Student: The target is a bacterial DUF4279 domain-containing protein: MINMNSRKTLRSSDYEGCEECRVSLLIYLNEYIHPDEVSNILQLEPTKKNIIGTVVTNSLGRTRKITVAGWFLSSEKYVQSKDIRDHLDWLLRKILPSKNGLIQLQNIQGIQMRIECDWWAISTRGPTLWPEQMKIMADLNLECTFNISFYGSKD

The starting binder is a nanobody, numbered sequentially along its chain: QVQLQESGGGLVQPGGSLRLSCAASGFTFRRATMNWVRQAPGEGREWVSSINPGTDDTYYADSVKGRFTIARDNVKNTLYLLMDSLKSDDTAVYYCAREKPSYYDNDGEAESWGQGTQVTVSS

Backbone model:
């Protein structure tokens, strides 16, 4: 009999290949739903929201008009770990009680919803996910996208 | 550590030309989206131009299109801004900036800045 625990990669505060990482729930809305309605349905506050028609100027001085509303919840300011599993545990713990609200939103035409793992890589080694985390994402009907950037290598 | 150092600014008459340079180190220059941004006294930052990695596609603010040219040299890790037909409105400190990779929350956000180089267009 295979020992199930012998197949798990342990958490590591010095996770190799990661300069920085975060995990976010991304909800992109249609033109009829305001992000505050998402907060109401989920009983959660986002870390960032995009409101259609808002004009924003970024740090480069470029101006754009927001055309797609969004509700976003990120681990970035709450988890200080290079192990993406710590970020994912934080996010899943936050959103799991809102399963019914998540499914309700997923049934609305034009809403797109996913988990995004942002990973700033300094080697070819990538993130590890645990089977239980993947099972929870599947139970919540959430795809997981990895957005990987090579970062911090010397010229 | 990331360093961006601008040079080539100066005093020039209207209609004149200047070439700005930005020496880059501490990151993989050829993979970065690079920008020129300017700031006139008492004003906010104004985006001037961008150049993408790989294909080297270029983009310009309307105020400079047709007069300014952005270029990069990935061998020398140097960004350039060729400024022609300069006007008094072009007077500003010009900054070189490395753009963050695009994510849901940082479209066009700067990751690193240079110290700036002064361009003064005056008769």
């Amino acid at each position: 009999m295979i020992n199930m625990n012998s197949r798990k990669t342990l958490r590591s505060s010095d996770y190799e290949g990661c300069e920085e990482c975060r995990v976010s729930l991304l909800i992109y809305l249609n033109e009829y739903i305001h992000p505050d309605e998402v907060s109401n349905i989920l009983q959660l506050e986002p870390t960032k929201k995009n409101i259609i028609g808002t004009v924003v100027t970024n740090s480069l001085g470029r101006t754009r008009k927001i055309t797609v509303a969004g509700w976003f919840l990120s681990s970035e300011k709450y988890v200080q770990s290079k192990d993406i599993r710590d970020h994912l545990d934080w996010l899943l713990r936050k959103i799991l009680p809102s399963k019914n609200g998540l499914i309700q939103l997923q049934n609305i035409q034009g809403i797109q919803m996913r988990i995004e793992c942002d990973w700033w890589a300094i080697s070819t080694r990538g993130p590890t996910l645990w089977p239980e985390q993947m099972k929870i994402m599947a139970d919540l009907n959430l795809e997981c996208t990895f957005n990987i950037s090579f970062y911090g290598s010397k010229d | 550590q990331v360093q961006l150092q601008e040079s080539g600014g100066g005093l020039v008459q209207p209609g004149g030309s200047l070439r700005l340079s930005c020496a880059a180190s501490g990151f993989t220059f050829r993979r970065a989206t690079m920008n020129w941004v300017r700031q006139a006294p008492g004003e906010g930052r104004e985006w001037v131009s961008s150049i993408n990695p790989g294909t080297d596609d270029t983009y310009y603010a309307d105020s400079v299109k047709g007069r300014f040219t952005i270029a990069r040299d990935n061998v020398k890790n140097t960004l350039y801004l060729l400024m022609d037909s300069l006007k008094s409105d072009d007077t500003a400190v010009y900054y070189c900036a490395r753009e963050k990779p695009s994510y849901y929350d940082n479209d066009g956000e700067a990751e690193s800045w240079g110290q700036g180089t002064q361009v003064t267009v005056s008769s």

How does it sit?

Tutor: Its framework residues Val37, Trp47 and Trp113 gather around target Leu60. In the binder's CDR3 loop, Glu99 and Asp105 form salt bridges with target Arg62 and Arg22, while Tyr103 and Tyr104 lie against the target's strands. All structures and outcomes here are computed, with no experimental confirmation. Each trial is compared with the best design so far, the reference.

Student: Binder Tyr104 rests on target Arg22, Ser24, Leu26 and Phe72, hydrogen bonding to Ser24 and Ser74. Is Tyr104→Arg likely to gain or lose affinity?

Tutor: Likely neither. Arginine keeps only the Leu26 contact and sits near the like-charged Arg22. New bonds elsewhere, including a salt bridge from binder Arg30 to target Asp155, may compensate.

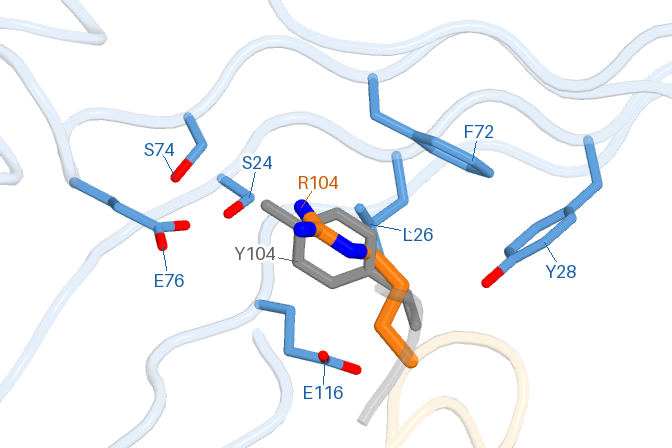
Tyr104→Arg near target Ser24, Leu26 and Phe72, with the old side chain gray, the new one orange and target residues blue. Throughout, dashed lines are the polar contacts of just the one model drawn; a bond that most other predictions lack is treated as absent in the text.

Student: Binder Arg31 grazes target Phe150. Is Arg31→Lys better, worse or the same for binding?

Tutor: The same, as predicted. Lysine settles more fully against Phe150, but a similarly long, positive side chain probably changes little.

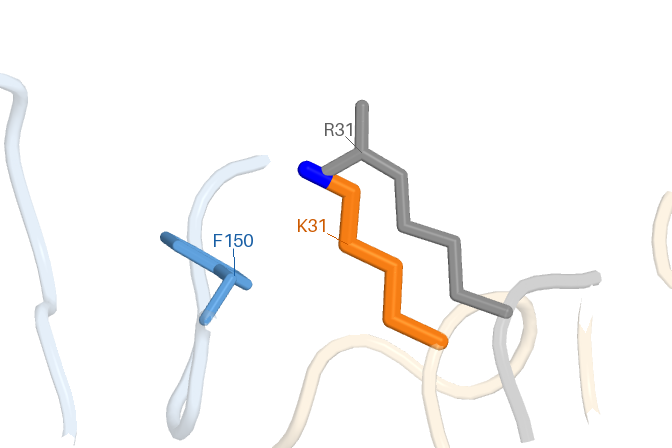
Arg31→Lys beside target Phe150.

Student: Binder Asn35 lies against target Leu60. Does Asn35→Ile make a stronger binder or a weaker one?

Tutor: A weaker one, in the prediction. Isoleucine hardly reaches Leu60, and binder Glu99 loses contact with it. The branched side chain may fit poorly despite being more hydrophobic.

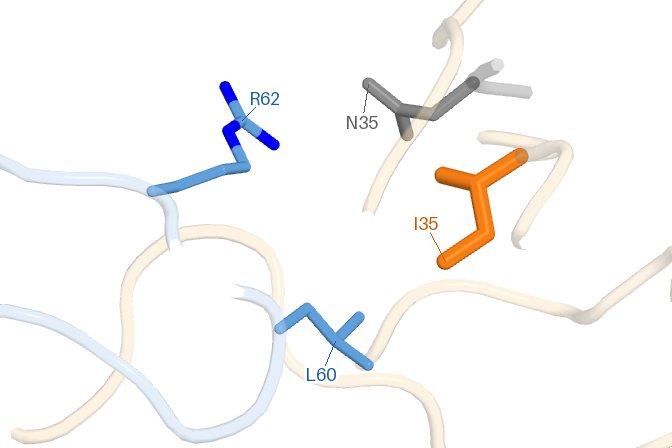
Asn35→Ile near target Leu60 and Arg62.

Student: Binder Glu109 touches target Asn58 and hydrogen bonds to Ser59. Should Glu109→Asp gain or lose affinity?

Tutor: Affinity is expected to hold. The shorter acid gives up Asn58 but keeps the Ser59 bonds, which seems sufficient.

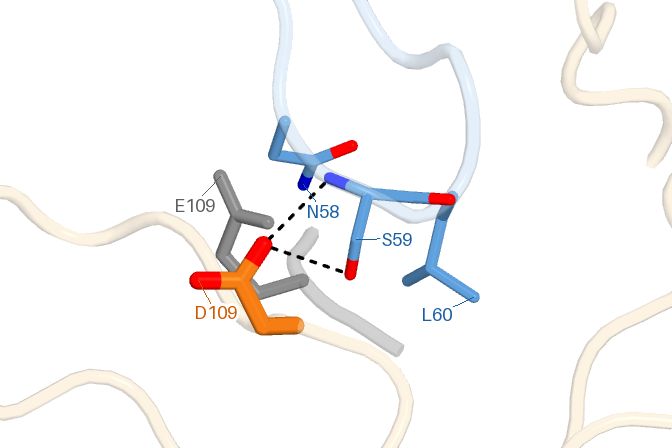
Glu109→Asp near target Asn58, Ser59 and Leu60.

Student: Binder Ala110 touches target Leu60, and its backbone hydrogen bonds to Ser59. Is Ala110→Phe better, worse or the same?

Tutor: Predicted binding is far worse. No reliable arrangement of the complex emerges, so new contacts cannot be read. The ring probably lacks room.

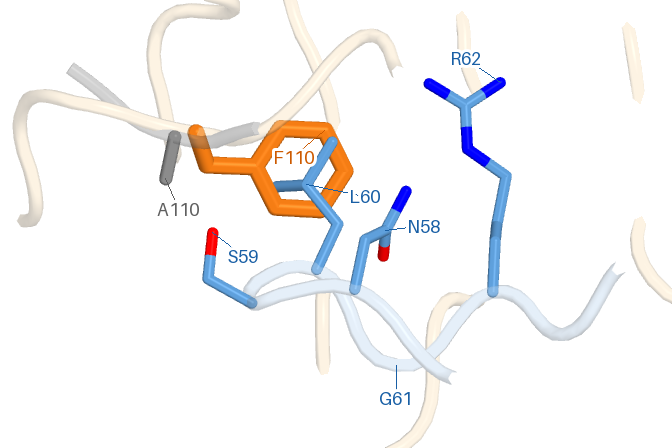
Ala110→Phe laid onto the earlier design's pose, with target Asn58 through Arg62.

Student: At that same spot beside target Leu60, is Ala110→Leu stronger or weaker than the reference?

Tutor: Far weaker, by prediction, and again the binder cannot be placed with confidence. This suggests a problem with bulk, whether aromatic or not.

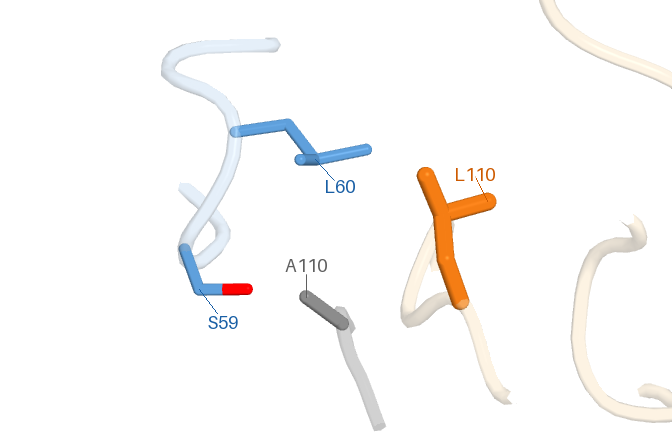
Ala110→Leu beside target Ser59 and Leu60.

Student: Binder Asn52, in CDR2, has no lasting target contact. Is Asn52→Gly likely to gain or lose affinity?

Tutor: Likely neither. Glycine makes no stable contact either, so the position appears to lie outside the interface.

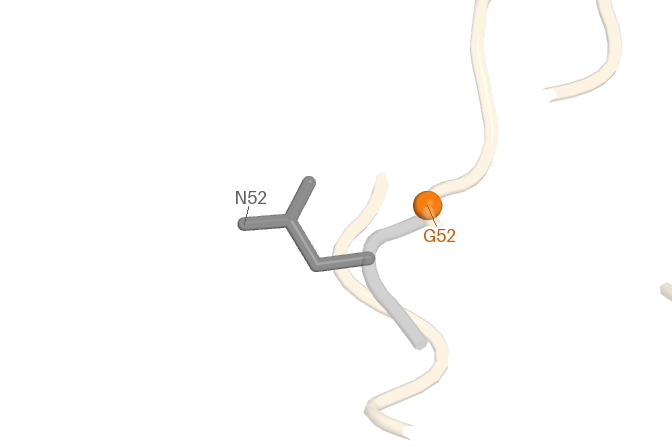
Asn52→Gly, with no target residue close enough to draw.

Student: Binder Ala97, at the base of CDR3, just brushes target Leu60. How does Ala97→Gly compare with the reference?

Tutor: Its computed binding is worse, and its placement is uncertain. The lost methyl group may have supported the loop's base, where glycine would add flexibility.

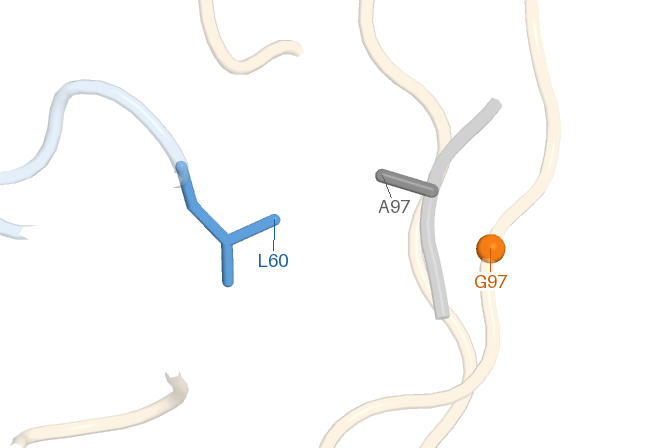
Ala97→Gly near target Leu60.

Student: Binder Gly108 hydrogen bonds through its backbone to target Asn58. Is Gly108→Leu stronger or weaker?

Tutor: Weaker, as modelled, with no dependable pose. Leucine may crowd the site or resist a backbone shape that glycine adopts easily.

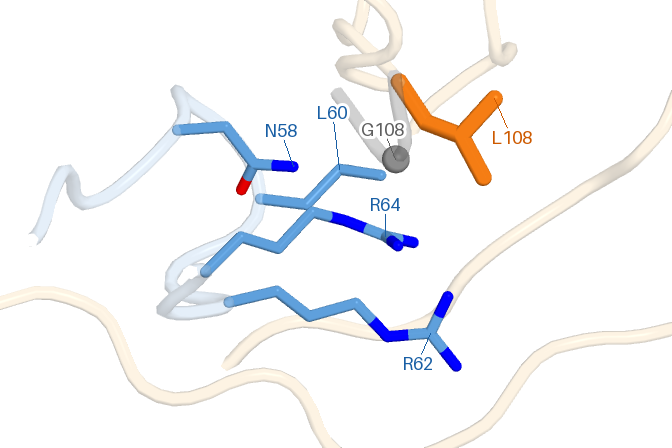
Gly108→Leu near target Asn58, Leu60, Arg62 and Arg64.

Student: Back at binder Ala110, against target Ser59 and Leu60, would Ala110→Glu gain or lose affinity?

Tutor: It is predicted to lose affinity, though less than with phenylalanine or leucine. Glutamate keeps the backbone bond and touches both residues, but binder Trp47 no longer nestles against Leu60. A flexible side chain perhaps squeezes in at its neighbours' expense.

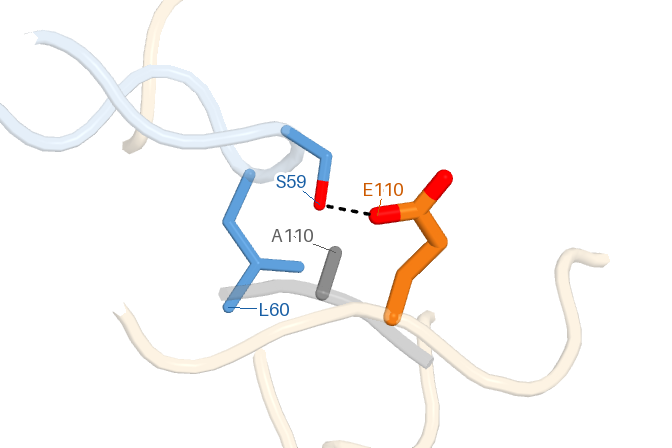
Ala110→Glu beside target Ser59 and Leu60.

Student: Binder Asn106, in CDR3, makes no consistent target contact. Is Asn106→Asp better, worse or the same?

Tutor: Better in predicted binding, so it becomes the reference. Aspartate only skims target Arg64, but binder Asp105 gains a salt bridge to that arginine, and binder Ser50 bonds to target Arg62, while binder Tyr104 loses some packing. Extra negative charge plausibly suits this arginine-rich patch.

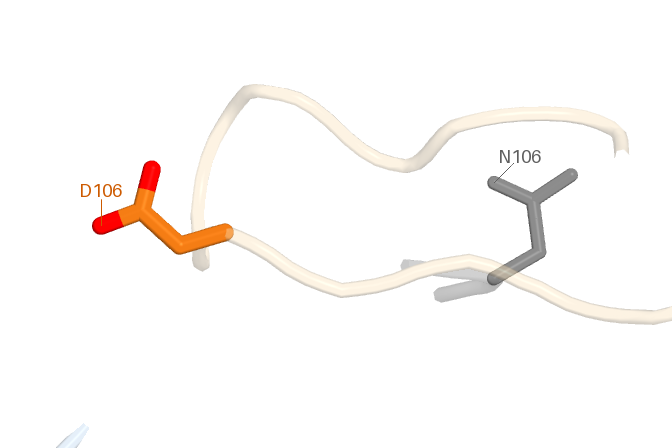
Asn106→Asp with the old binder laid onto the new pose and no target residue close enough to draw.

Student: In this reference, binder Lys100 forms salt bridges with target Glu20 and Glu76, touches Trp120 and lies near Arg22. Is Lys100→Thr stronger or weaker?

Tutor: Far weaker, the prediction says. Threonine holds no steady contact, presumably lacking both the reach and the charge to engage those glutamates.

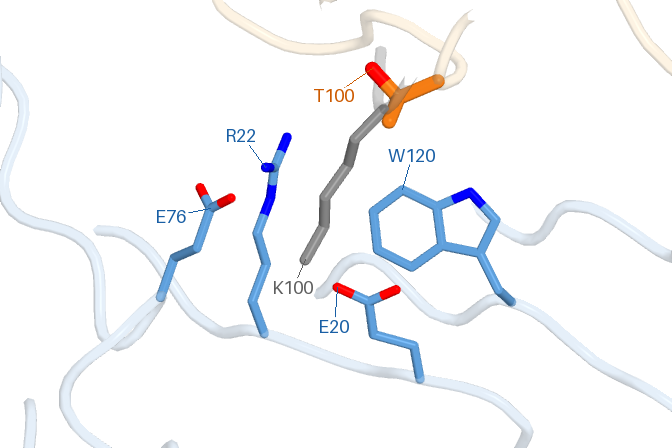
Lys100→Thr near target Glu20, Arg22, Glu76 and Trp120.

Student: Returning to binder Gly108 and its backbone bond to target Asn58, does Gly108→Ala gain or lose affinity?

Tutor: A loss is expected. That bond survives, though binder Asp105 loses its bridge to target Arg64. Taken with the leucine result, this suggests that the loop needs glycine's small size or backbone freedom here.

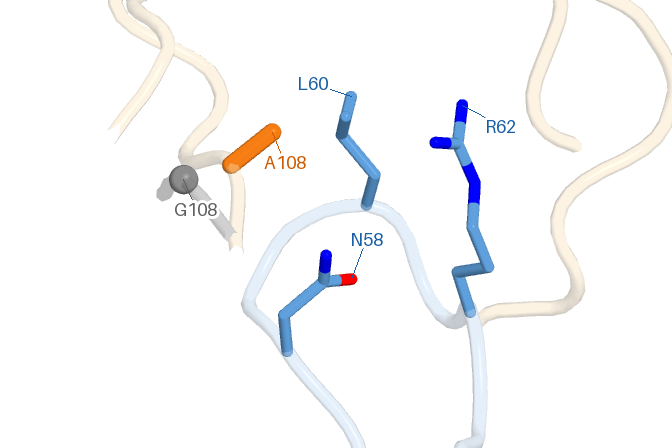
Gly108→Ala near target Asn58, Leu60 and Arg62.

Student: Binder Arg31 still only grazes target Phe150. Is Arg31→Tyr better, worse or the same?

Tutor: About the same in modelled binding. Tyrosine spreads over target Phe150, Tyr151 and Gly152, while binder Asp105 trades its salt bridge with target Arg64 for a backbone hydrogen bond. The changes may cancel, or this patch may contribute little.

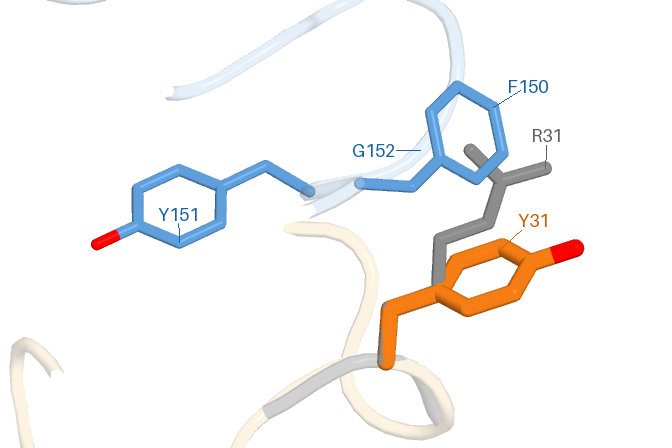
Arg31→Tyr near target Phe150, Tyr151 and Gly152, with the old binder laid onto the new pose.

Student: Binder Glu111 now sits near the like-charged target Glu20. Is Glu111→Leu stronger or weaker?

Tutor: Weaker, as computed. Leucine removes the repulsion and leans on target Tyr151, but binder Asp105 and Asp107 lose bonds to target Arg64 and Asn58, respectively. A shift in the loop may outweigh the local benefit.

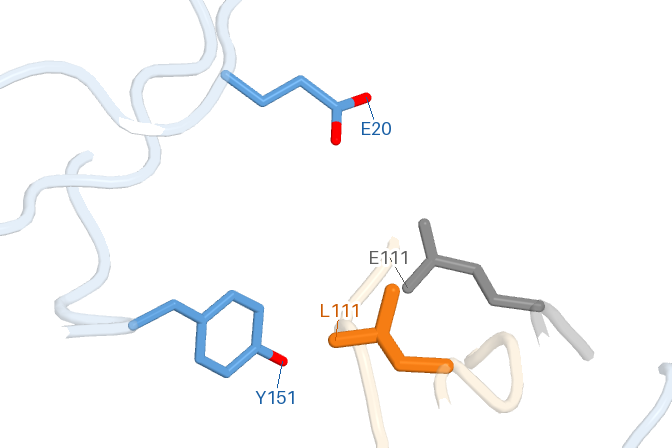
Glu111→Leu near target Glu20 and Tyr151.

Student: Binder Ser102 lightly contacts target Arg22 and Lys48. Is Ser102→Gly likely to gain or lose affinity?

Tutor: A gain is predicted, and it joins Asp106 in the reference. Glycine has no stable contact itself, but binder Pro101 now meets target Trp120 through packing and a backbone hydrogen bond. Binder Lys100 reaches target Tyr151 and leaves Arg22, giving up its Glu76 bridge. Glycine probably lets its neighbours settle more favorably.

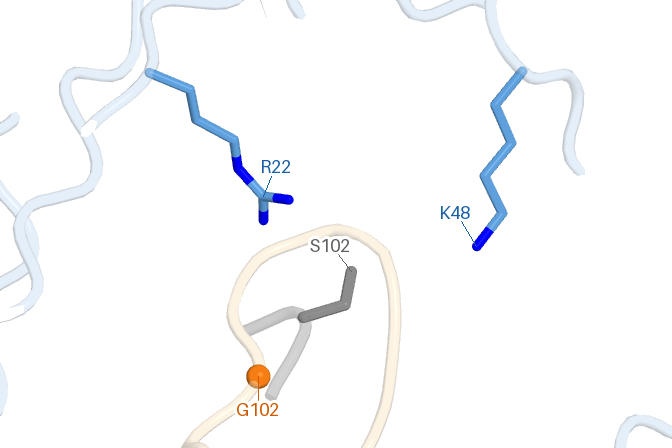
Ser102→Gly near target Arg22 and Lys48.

Student: Binder Tyr103 lies against target Asp118, Trp120 and Asn147, and hydrogen bonds to Trp119 and Ser149. Is Tyr103→Pro better, worse or the same?

Tutor: Predicted binding is about the same, so the reference stands. Proline keeps the Asp118 and Trp120 contacts but loses tyrosine's hydrogen bonds. Binder Tyr104 gains a backbone bond to target Asp118, though the contacts do not fully explain the tolerance.

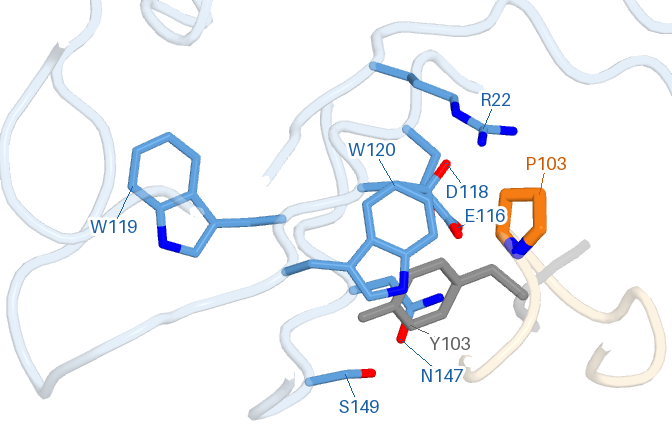
Tyr103→Pro near target Asp118, Trp119, Trp120, Asn147 and Ser149.

Student: Which design is best overall?

Tutor: Asn106→Asp/Ser102→Gly, which has a confidently modelled interface and is predicted to bind far better than the start: QVQLQESGGGLVQPGGSLRLSCAASGFTFRRATMNWVRQAPGEGREWVSSINPGTDDTYYADSVKGRFTIARDNVKNTLYLLMDSLKSDDTAVYYCAREKPGYYDDDGEAESWGQGTQVTVSS

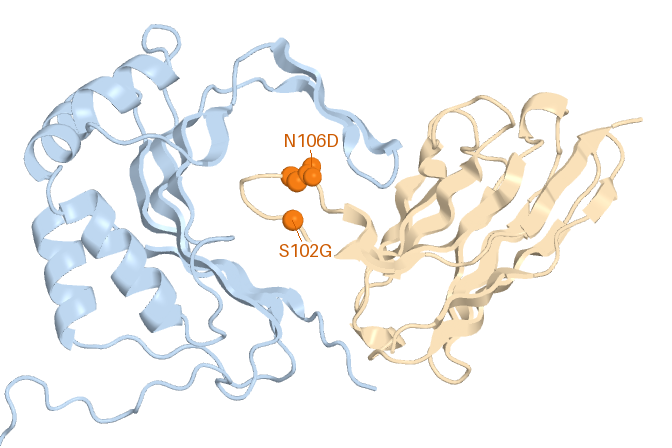
The final complex, with the target pale blue, the binder pale orange and Asn106→Asp/Ser102→Gly as orange spheres.

Student: What does this target want from a binder?

Tutor: The predictions favor a close fit around target Leu60, supplied by binder Asn35, Val37, Trp47, Glu99, Ala110 and Trp113. In the binder, they favor keeping Ala110 small, Gly108 as glycine and Ala97 as alanine, and avoiding isoleucine at 35 or leucine at 111.

They also favor matched charges: a long, positive side chain at binder position 100 for target Glu20, and acids at binder positions 99 and 105 to 107 near the target's arginines. Glycine at binder position 102 appears to help Pro101 meet target Trp120. Binder Tyr103 and Tyr104 cover the target's strands, yet each tolerates the replacement tried, as do binder positions 31, 52 and 109. Added bulk brings no predicted gain here, and both improvements come from loop residues that scarcely touch the target themselves.